# Fitting an antibody to a charged helix and its neighbouring strand

How does an antibody hold a surface that mixes exposed charges with small nonpolar patches? Burying a charge costs energy unless a partner replaces the water around it, while nonpolar patches reward a close fit. Our target, a nuclear transport factor 2 family protein from Marinobacteraceae, poses both problems. Every structure and outcome here is a computer prediction, untested by experiment.

The target sequence: MSRILRILFMAFIASVHPVVAETLPDRDALTQKTRAFMGTLSEGDATGAYRSLRPYLGVPATPFDKAAKKADDYARQVRERAGDPVGVSLAREAAIGHDFHRVTWLQKFPAAAVAWQFTFYQPDDGWKLVGISYTTDLESLYRPVTR

The starting antibody Fv: VH: EVQLQESGPSLVKPSQTLSLTCSVTGDSITSGYWSWIRKFPGNKLEYMGYISISGSTHYHPSLKSRISITRDTSKNQYYLQLNSVTTEDTATYYCARRPLDYWGQGTSVTVSS VL: DIVLTQSPATLSVTPGDSVSLSCRASQSDGIILHWYQQKSHESPRLLIKYNDELASGIPSRFSGSGSGTDFTLSINSVETEDFGMYFCQQGFSRNFTFGGGTKLEIK

Structure prediction before any mutation:
Amino acid sequence: MSRILRILFMAFIASVHPVVAETLPDRDALTQKTRAFMGTLSEGDATGAYRSLRPYLGVPATPFDKAAKKADDYARQVRERAGDPVGVSLAREAAIGHDFHRVTWLQKFPAAAVAWQFTFYQPDDGWKLVGISYTTDLESLYRPVTR
Amino acid sequence: EVQLQESGPSLVKPSQTLSLTCSVTGDSITSGYWSWIRKFPGNKLEYMGYISISGSTHYHPSLKSRISITRDTSKNQYYLQLNSVTTEDTATYYCARRPLDYWGQGTSVTVSS
Amino acid sequence: DIVLTQSPATLSVTPGDSVSLSCRASQSDGIILHWYQQKSHESPRLLIKYNDELASGIPSRFSGSGSGTDFTLSINSVETEDFGMYFCQQGFSRNFTFGGGTKLEIK
């Protein structure tokens, strides 16, 4: 999008109340929403999976939308190399106090897996999405959650 | 909007091969996962199998010796072939896109002599 | 194979009643559950996906809940167009199975 479009939005937005992101109410909701994301992704719809979490963003939307396109390309490349997904499993949940919660899913293929990690932040009541990442480097997942 | 429509014979003799076509409009069959489901008399549903984005197939274990799902991307169609049918294969056959959000209208197939 | 047991087999209600339909899975791990409605002479229609997410275009009187082995489809204030068959379906990618169905009928 051009720099002119950004300028127009900044000037127009100055006269409009900011839109507050929706929030998720509890940790069970985080698990359910990320499970749905993993299902949609594994049906071949990475763009739709990202769209399902977009209302809950606690960070700017433009980088998120770019990441969605990159994830779609990545998912296609993984299918070419590793075949169709065969399942998902919840691999790990971790927290920083009551303020951050991280959910890690494995997207499983016949001989490989991709770890998908979702980071949520709760500065007051209600959880916001602040990060999604994915990797085939599973080494950190062999380490136990620090006690 | 995605639309699916089944076509094929309504009557097949025992020991013959049942062949059905699903015609898809509003979406490319190379962009999703495309399924065959059947409903028996008595309202029991059975998931038969699918053809994937890449053209790979997966079949219900009870059918794997008799079933074949193929596609023709130039016609935007995919096909069911069920060999060596018996009267127990009498059912309404549906094509559907995963996660089974779009279904064809279904086609009734009777297997009898 | 995961077996889905739906109960009751038939549920007779008056329009305006609120009802719950049960789906029980034979195993608890990794269940992703969907719910479908099928009216006479129609194809199945997706109502609820991924345990509790309302499908596009489905009225908010429908809701899904549950975890582990026990799942519920709830209909708040049944309408005359809601009568028909209801199926649960589990599976991911390869091993999809359906429940036996619950018939929702007018009392």
């Amino acid at each position: 999008m051009s720099r002119i479009l950004r300028i127009l939005f900044m000037a127009f937005i100055a006269s409009v109340h900011p839109v507050v992101a929706e929030t998720l109410p509890d940790r069970d909701a985080l698990t359910q929403k990320t499970r749905a994301f993993m299902g949609t992704l594994s049906e071949g719809d990475a763009t739709g999976a990202y769209r399902s979490l977009r209302p809950y963003l606690g960070v700017p939307a433009t980088p998120f939308d770019k990441a969605a396109k990159k994830a779609d390309d990545y998912a296609r490349q993984v299918r070419e190399r590793a075949g169709d997904p065969v399942g998902v499993s919840l691999a790990r949940e971790a927290a920083i106090g009551h303020d951050f919660h991280r959910v890690t899913w494995l997207q499983k293929f016949p001989a490989a897996a991709v770890a998908w990690q979702f980071t949520f932040y709760q500065p007051d009541d209600g959880w916001k999405l602040v990060g999604i990442s994915y990797t085939t480097d599973l080494e950190s997942l062999y380490r136990p959650v620090t006690r | 909007e995605v639309q699916l429509q089944e076509s094929g014979p309504s009557l097949v003799k025992p020991s013959q091969t049942l062949s059905l076509t699903c015609s898809v409009t509003g979406d490319s069959i190379t962009s999703g996962y495309w399924s065959w489901i059947r409903k028996f008399p008595g309202n029991k549903l059975e998931y038969m199998g699918y053809i994937s984005i890449s053209g790979s197939t997966h079949y219900h274990p009870s059918l794997k010796s008799r079933i074949s799902i193929t596609r023709d991307t130039s016609k935007n169609q995919y096909y069911l072939q069920l060999n060596s049918v018996t009267t127990e294969d009498t059912a309404t056959y549906y094509c559907a896109r995963r996660p089974l959000d779009y279904w064809g209208q279904g086609t009734s197939v009777t297997v009898s002599s | 194979d995961i077996v889905l047991t739906q109960s009751p087999a038939t549920l007779s209600v008056t329009p305006g009643d609120s009802v719950s339909l049960s789906c029980r899975a034979s195993q608890s791990d990794g269940i992703i559950l969907h719910w479908y409605q099928q009216k006479s002479h129609e194809s199945p229609r997706l109502l609820i996906k991924y345990n509790d997410e309302l499908a596009s275009g489905i009225p908010s009187r429908f809701s899904g809940s549950g975890s582990g082995t026990d799942f519920t489809l709830s209909i708040n204030s049944v309408e005359t167009e809601d009568f028909g068959m209801y199926f649960c379906q589990q599976g991911f990618s390869r091993n999809f199975t359906f429940g036996g169905g619950t018939k929702l009928e007018i009392k």

Numbering is sequential along each chain. Antibody residues are marked heavy or light, and the rest belong to the target.

At the start, heavy Tyr33, Arg98 and Pro99 gather around the target's Glu43, with heavy Tyr33 also reaching Asp84. The light chain covers the helix near Arg35 and the strand from Val86 to Val88. Each step is compared with the parent, the best design so far.

## The interface tyrosines

We begin with heavy serine 56 to histidine and light tyrosine 50 to aspartate. The serine grazes Asp84; the tyrosine lies against Ala36 and Gly39 and hydrogen-bonds to the Thr40 backbone. Predicted affinity falls sharply, and the parent stays. No reliable pose emerges, though a short, charged aspartate seems a poor substitute for a ring covering small helix residues.

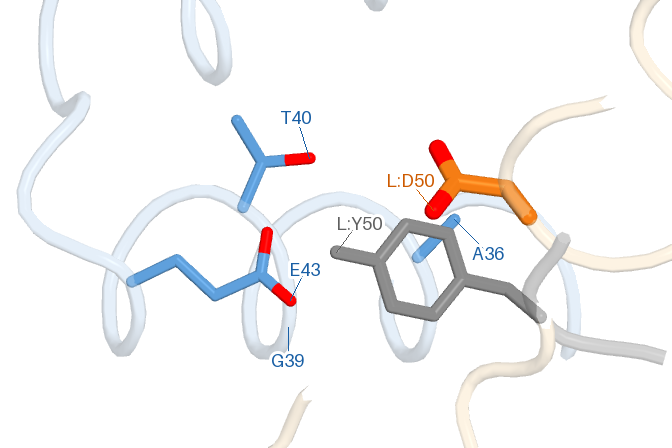
Light tyrosine 50 to aspartate near Ala36, Gly39 and Thr40, with the old side chain gray, the new one orange and target residues blue. Here and below, any dashes link polar atoms that lie close in one sampled model; the text goes by what most predictions agree on, which may be fewer bonds.

Step two combines heavy tyrosine 33 to phenylalanine with light isoleucine 32 to threonine. The tyrosine touches Glu43 and hydrogen-bonds to Asp84, while the isoleucine rests on Arg35. This is a large predicted loss, again without a dependable pose. Removing the hydroxyl that can bond to Asp84 may be costly, but so may shrinking the isoleucine.

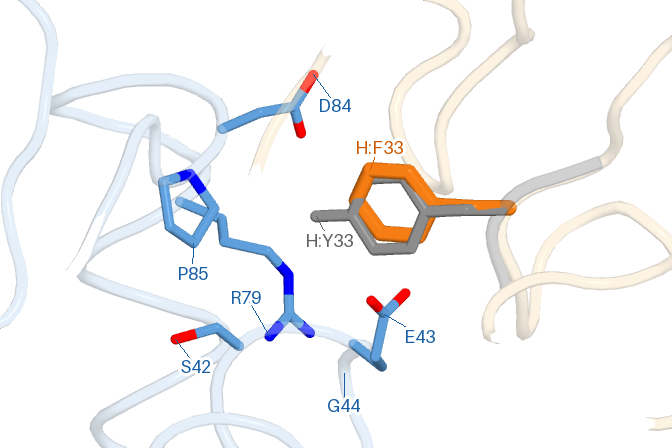
Heavy tyrosine 33 to phenylalanine near Glu43 and Asp84, with the variant laid onto the parent's pose.

Next come heavy tyrosine 33 to tryptophan and heavy tyrosine 50 to aspartate. The first tyrosine spans Glu43 and Asp84, and the second only brushes Asp84. The pair comes out far behind in the prediction, with its placement uncertain. Tryptophan may fit badly, and aspartate may repel Asp84.

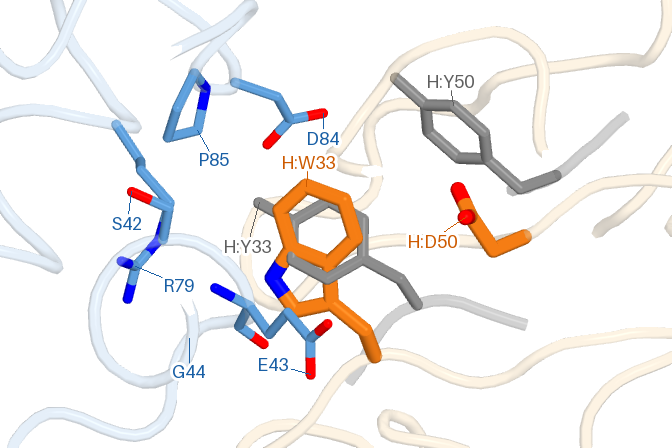
Heavy tyrosine 33 to tryptophan and heavy tyrosine 50 to aspartate, near Glu43, Arg79 and Asp84.

## The edges of the heavy-chain footprint

Step four changes heavy isoleucine 53 to leucine and light glycine 91 to alanine. The isoleucine leans on Arg79; the glycine has no steady contact. The pair is predicted to be helpful and becomes the parent. Leucine still meets Arg79, and alanine stays off the target. Heavy Ser56 takes over the Asp84 hydrogen bond from heavy Ser52, while light Phe92 loses some packing. These contacts do not readily explain the gain.

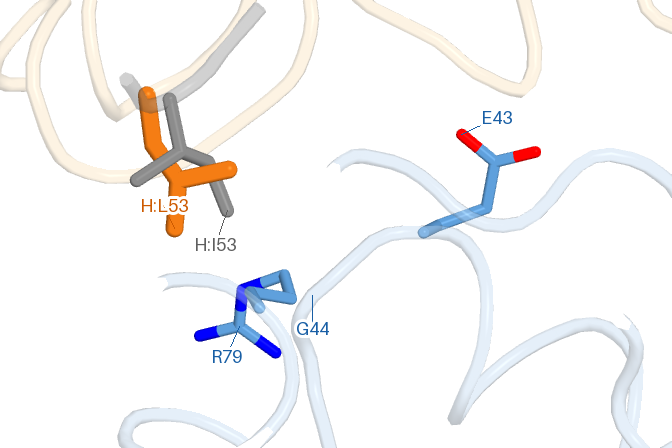
Heavy isoleucine 53 to leucine beside Glu43, Gly44 and Arg79.

Now we try heavy glycine 32 to arginine and light serine 93 to threonine. The old residues just skim Glu43 and Val86, respectively. Predicted affinity rises, and both mutations carry forward. Arginine packs against Asp45 and forms a salt bridge, the threonine remains marginal, and heavy Leu53 leaves Arg79. Pairing an additional target acid is the likeliest benefit, although the arginine is not tested alone.

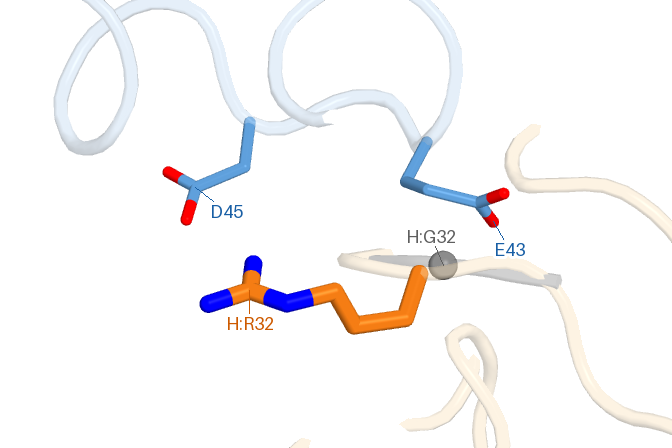
Heavy glycine 32 to arginine beside Glu43 and Asp45.

## Asp84 and its neighbours on strand and helix

Step six takes heavy tyrosine 50 to phenylalanine and light arginine 94 to lysine. In this parent, the tyrosine packs against Asp84 and hydrogen-bonds to it, and the arginine lies on Val86. The result is a predicted loss, so neither is kept. Both replacements hardly reach those partners, and the light chain loses bonds to Gln32. Extra packing by light Phe92 apparently cannot offset this loosening.

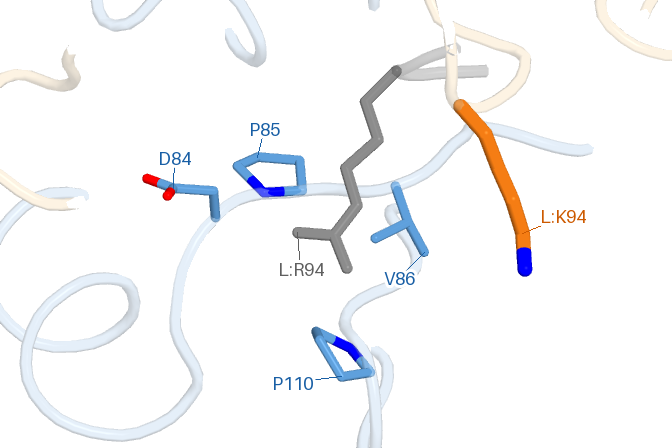
Light arginine 94 to lysine near Asp84, Pro85 and Val86.

Consider heavy serine 52 to isoleucine with light glutamate 53 to tyrosine. The serine lightly touches Asp84, as the glutamate does Lys33 and Ala36. This step is predicted to be very harmful. The new tyrosine packs on Gln32, Lys33 and Ala36 and bonds to Lys33, but heavy Tyr33 loses its packing on Asp84 and heavy Ser56 its bond there. Perhaps the branched isoleucine disturbs that polar cluster, outweighing the added contacts.

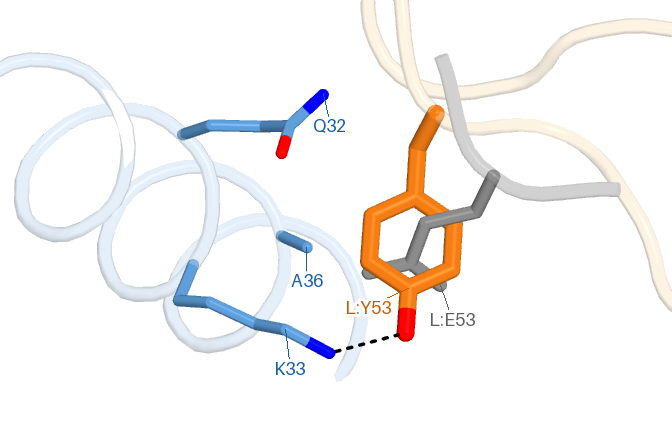
Light glutamate 53 to tyrosine beside Gln32, Lys33 and Ala36.

Step eight pairs heavy tyrosine 33 to arginine with light tyrosine 50 to aspartate. The heavy tyrosine spans Glu43 and Asp84; the light one stretches along the helix from Gln32 to Thr40. The design comes out behind in the prediction. Arginine forms a salt bridge with Glu43 and bonds to the Pro85 backbone, but aspartate keeps only Ala36. The pose shifts, separating heavy Tyr50 from Asp84 and heavy Pro99 from Glu43. A new charge pair seems insufficient to replace what the rings provide.

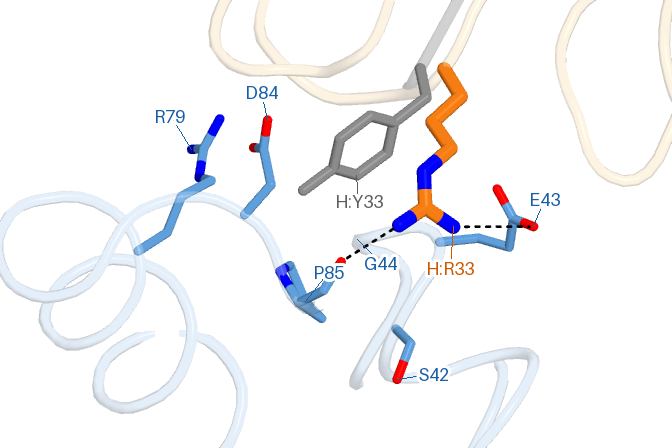
Heavy tyrosine 33 to arginine near Glu43, Asp84 and Pro85.

We turn to heavy tyrosine 50 to asparagine and light phenylalanine 92 to tryptophan. The tyrosine bonds to Asp84, while the phenylalanine by now only grazes the strand and Lys108. The pair is predicted to be harmless, with no clear gain, so the parent stands. Asparagine has no lasting contact, and tryptophan bonds to the Val88 backbone. Either one bond compensates for the other, or heavy Tyr50 is not essential.

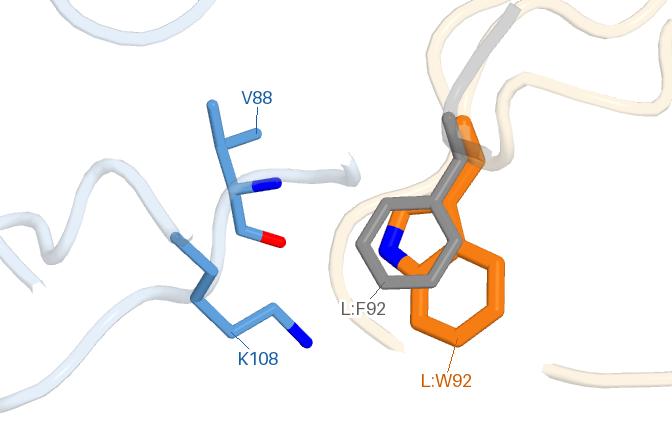
Light phenylalanine 92 to tryptophan near Val88 and Lys108.

## The light chain on the helix, and the heavy chain alongside

Step ten introduces light isoleucine 32 to methionine and light leucine 54 to arginine. The isoleucine touches only Arg35, and the leucine has no steady partner. We get a predicted gain and a new parent. Methionine reaches Arg35, Met38, Gly39 and Val88, while the arginine stays clear of the target. Light Tyr50 also trades one bond to Thr40 for one to the Gly39 backbone. Methionine's long, flexible side chain probably helps by filling the space between helix and strand.

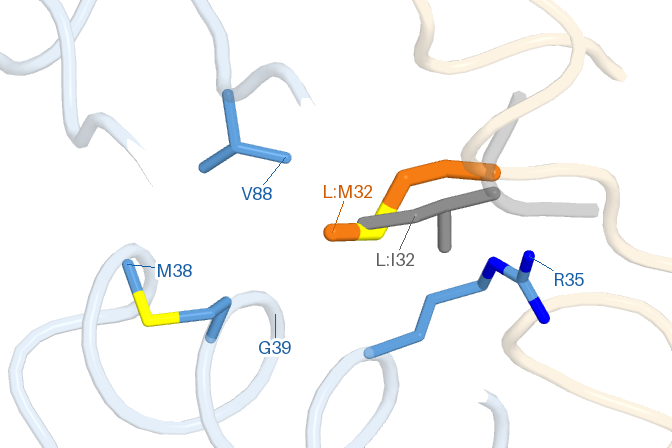
Light isoleucine 32 to methionine among Arg35, Met38, Gly39 and Val88.

Then come light tyrosine 50 to leucine and light aspartate 52 to glycine. The tyrosine covers Ala36 and Gly39 and bonds to Gln32 and the helix backbone; the aspartate also bonds to Gln32. Predicted affinity falls steeply, and both are dropped. Leucine retains only Ala36, and glycine scarcely meets Gln32. Nonpolar bulk alone seems inadequate here, though either mutation could contribute.

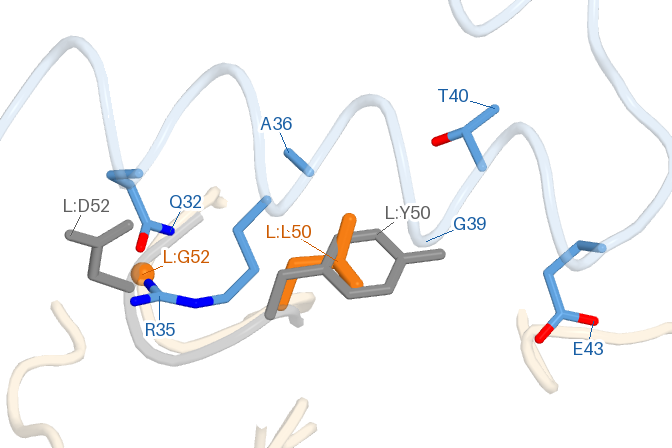
Light tyrosine 50 to leucine and light aspartate 52 to glycine, along the helix from Gln32 to Glu43.

Step twelve makes heavy tyrosine 33 to histidine and light threonine 93 to leucine. The tyrosine sits between Glu43 and Asp84, and the threonine brushes Val86. The prediction puts this design far behind. Histidine keeps Glu43 and bonds to the Ser42 backbone but misses Asp84, while leucine packs on Gly87. The pose moves, and heavy Ser52 and Ser54 bond to Asp84 as heavy Tyr50 lets go. Histidine may be too short to span both acids.

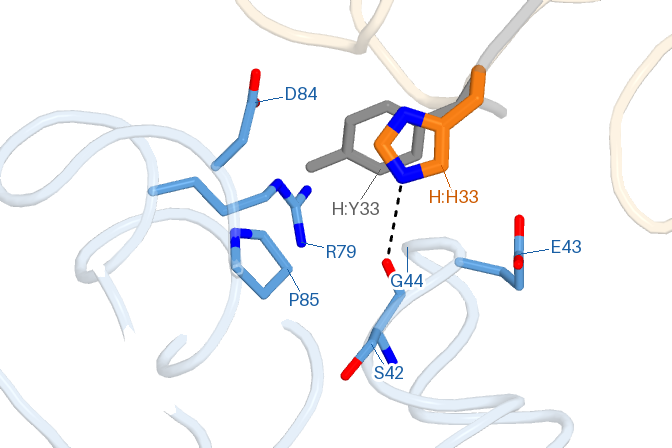
Heavy tyrosine 33 to histidine near Ser42, Glu43 and Asp84.

Next are light tyrosine 50 to asparagine and light phenylalanine 92 to leucine. The tyrosine reaches along the helix to Gly39 and Thr40; the phenylalanine skims Val86 and Gly87. Together they are predicted to be harmful. Leucine picks up Val88, and asparagine contacts Gln32, Arg35 and Ala36 but loses Gly39 and Thr40. Like aspartate and leucine at light position 50, it appears to lack tyrosine's reach.

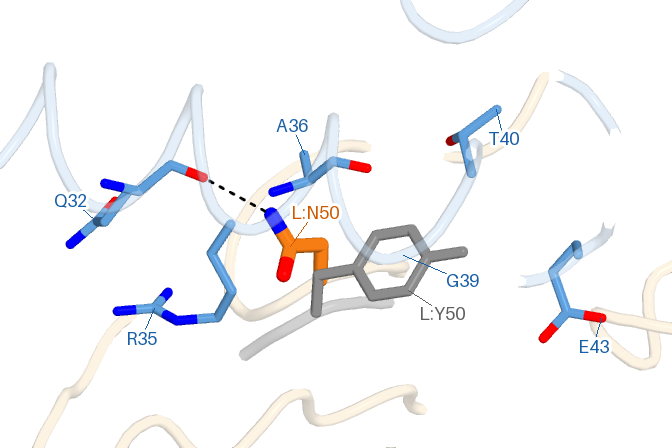
Light tyrosine 50 to asparagine near Gln32, Arg35, Ala36, Gly39 and Thr40.

Step fourteen tries light isoleucine 31 to arginine and light aspartate 52 to serine. The isoleucine packs on Arg35 and Trp105, its backbone bonding to Arg35, and the aspartate bonds to Gln32. Predicted affinity is essentially unchanged, so we keep the parent. Arginine barely meets Arg35, but serine preserves the Gln32 bond, and light Glu53 gains a salt bridge with Lys33. These changes may roughly cancel.

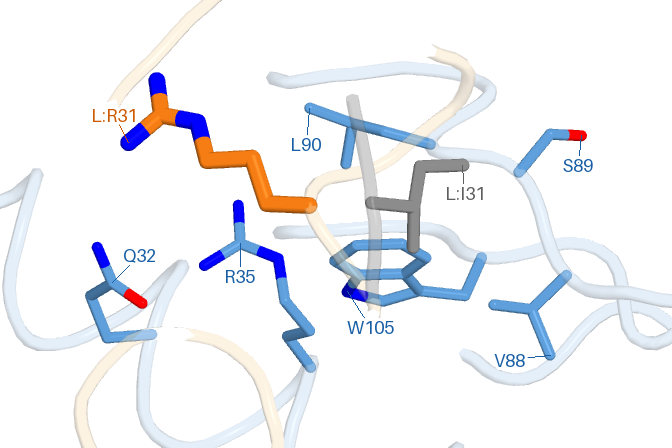
Light isoleucine 31 to arginine near Arg35, Val88 and Trp105.

Step fifteen restores starting residues: heavy leucine 53 to isoleucine and light methionine 32 to isoleucine. The leucine now rests on Gly44, and the methionine links helix and strand. This is a predicted loss. Light Ile32 keeps Arg35 and Val88 but loses Met38 and Gly39; heavy Ile53 returns to Arg79, and heavy Tyr50 releases Asp84. That supports the earlier packing explanation without separating the two mutations.

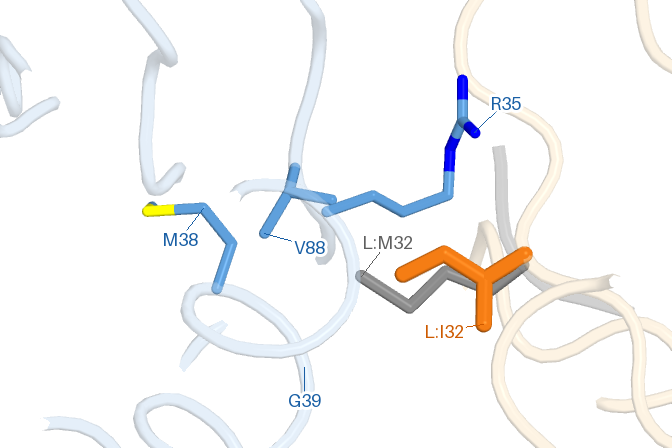
Light methionine 32 to isoleucine among Arg35, Met38, Gly39 and Val88.

## What this surface asks for

The best design comes from step ten and is far ahead of the start in the prediction, with a confidently modelled interface. It carries heavy Arg32 and Leu53, and light Met32, Arg54, Ala91 and Thr93.

Its sequence: VH: EVQLQESGPSLVKPSQTLSLTCSVTGDSITSRYWSWIRKFPGNKLEYMGYISLSGSTHYHPSLKSRISITRDTSKNQYYLQLNSVTTEDTATYYCARRPLDYWGQGTSVTVSS VL: DIVLTQSPATLSVTPGDSVSLSCRASQSDGIMLHWYQQKSHESPRLLIKYNDERASGIPSRFSGSGSGTDFTLSINSVETEDFGMYFCQQAFTRNFTFGGGTKLEIK

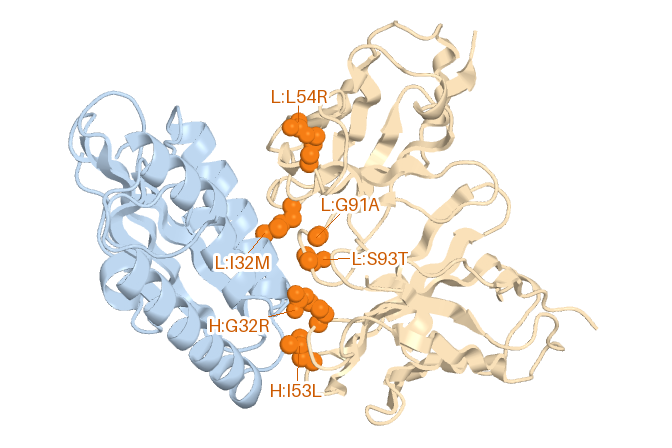
The whole final complex, with the target pale blue, the antibody pale orange and side chains that differ from the start as orange spheres.

Because mutations come in pairs, individual credit remains an inference. On the acidic side, the predictions favor tyrosine at heavy 33 to span Glu43 and Asp84, and arginines at heavy 32 and 98 to pair with Asp45 and Glu43. Hydroxyl groups at heavy 50 and 56 support Asp84, although heavy 50 shows some tolerance.

Along the helix, they favor tyrosine at light 50 for its flat ring and long polar reach, flexible methionine at light 32 to join helix and strand, and a small hydrogen-bonding residue at light 52 for Gln32.

They disfavor replacing heavy Tyr33 or light Tyr50, since every design that does so loses ground. They also caution against putting negative charge or branched bulk beside Asp84, and against adding peripheral contacts at the expense of the hold on Glu43 and Asp84.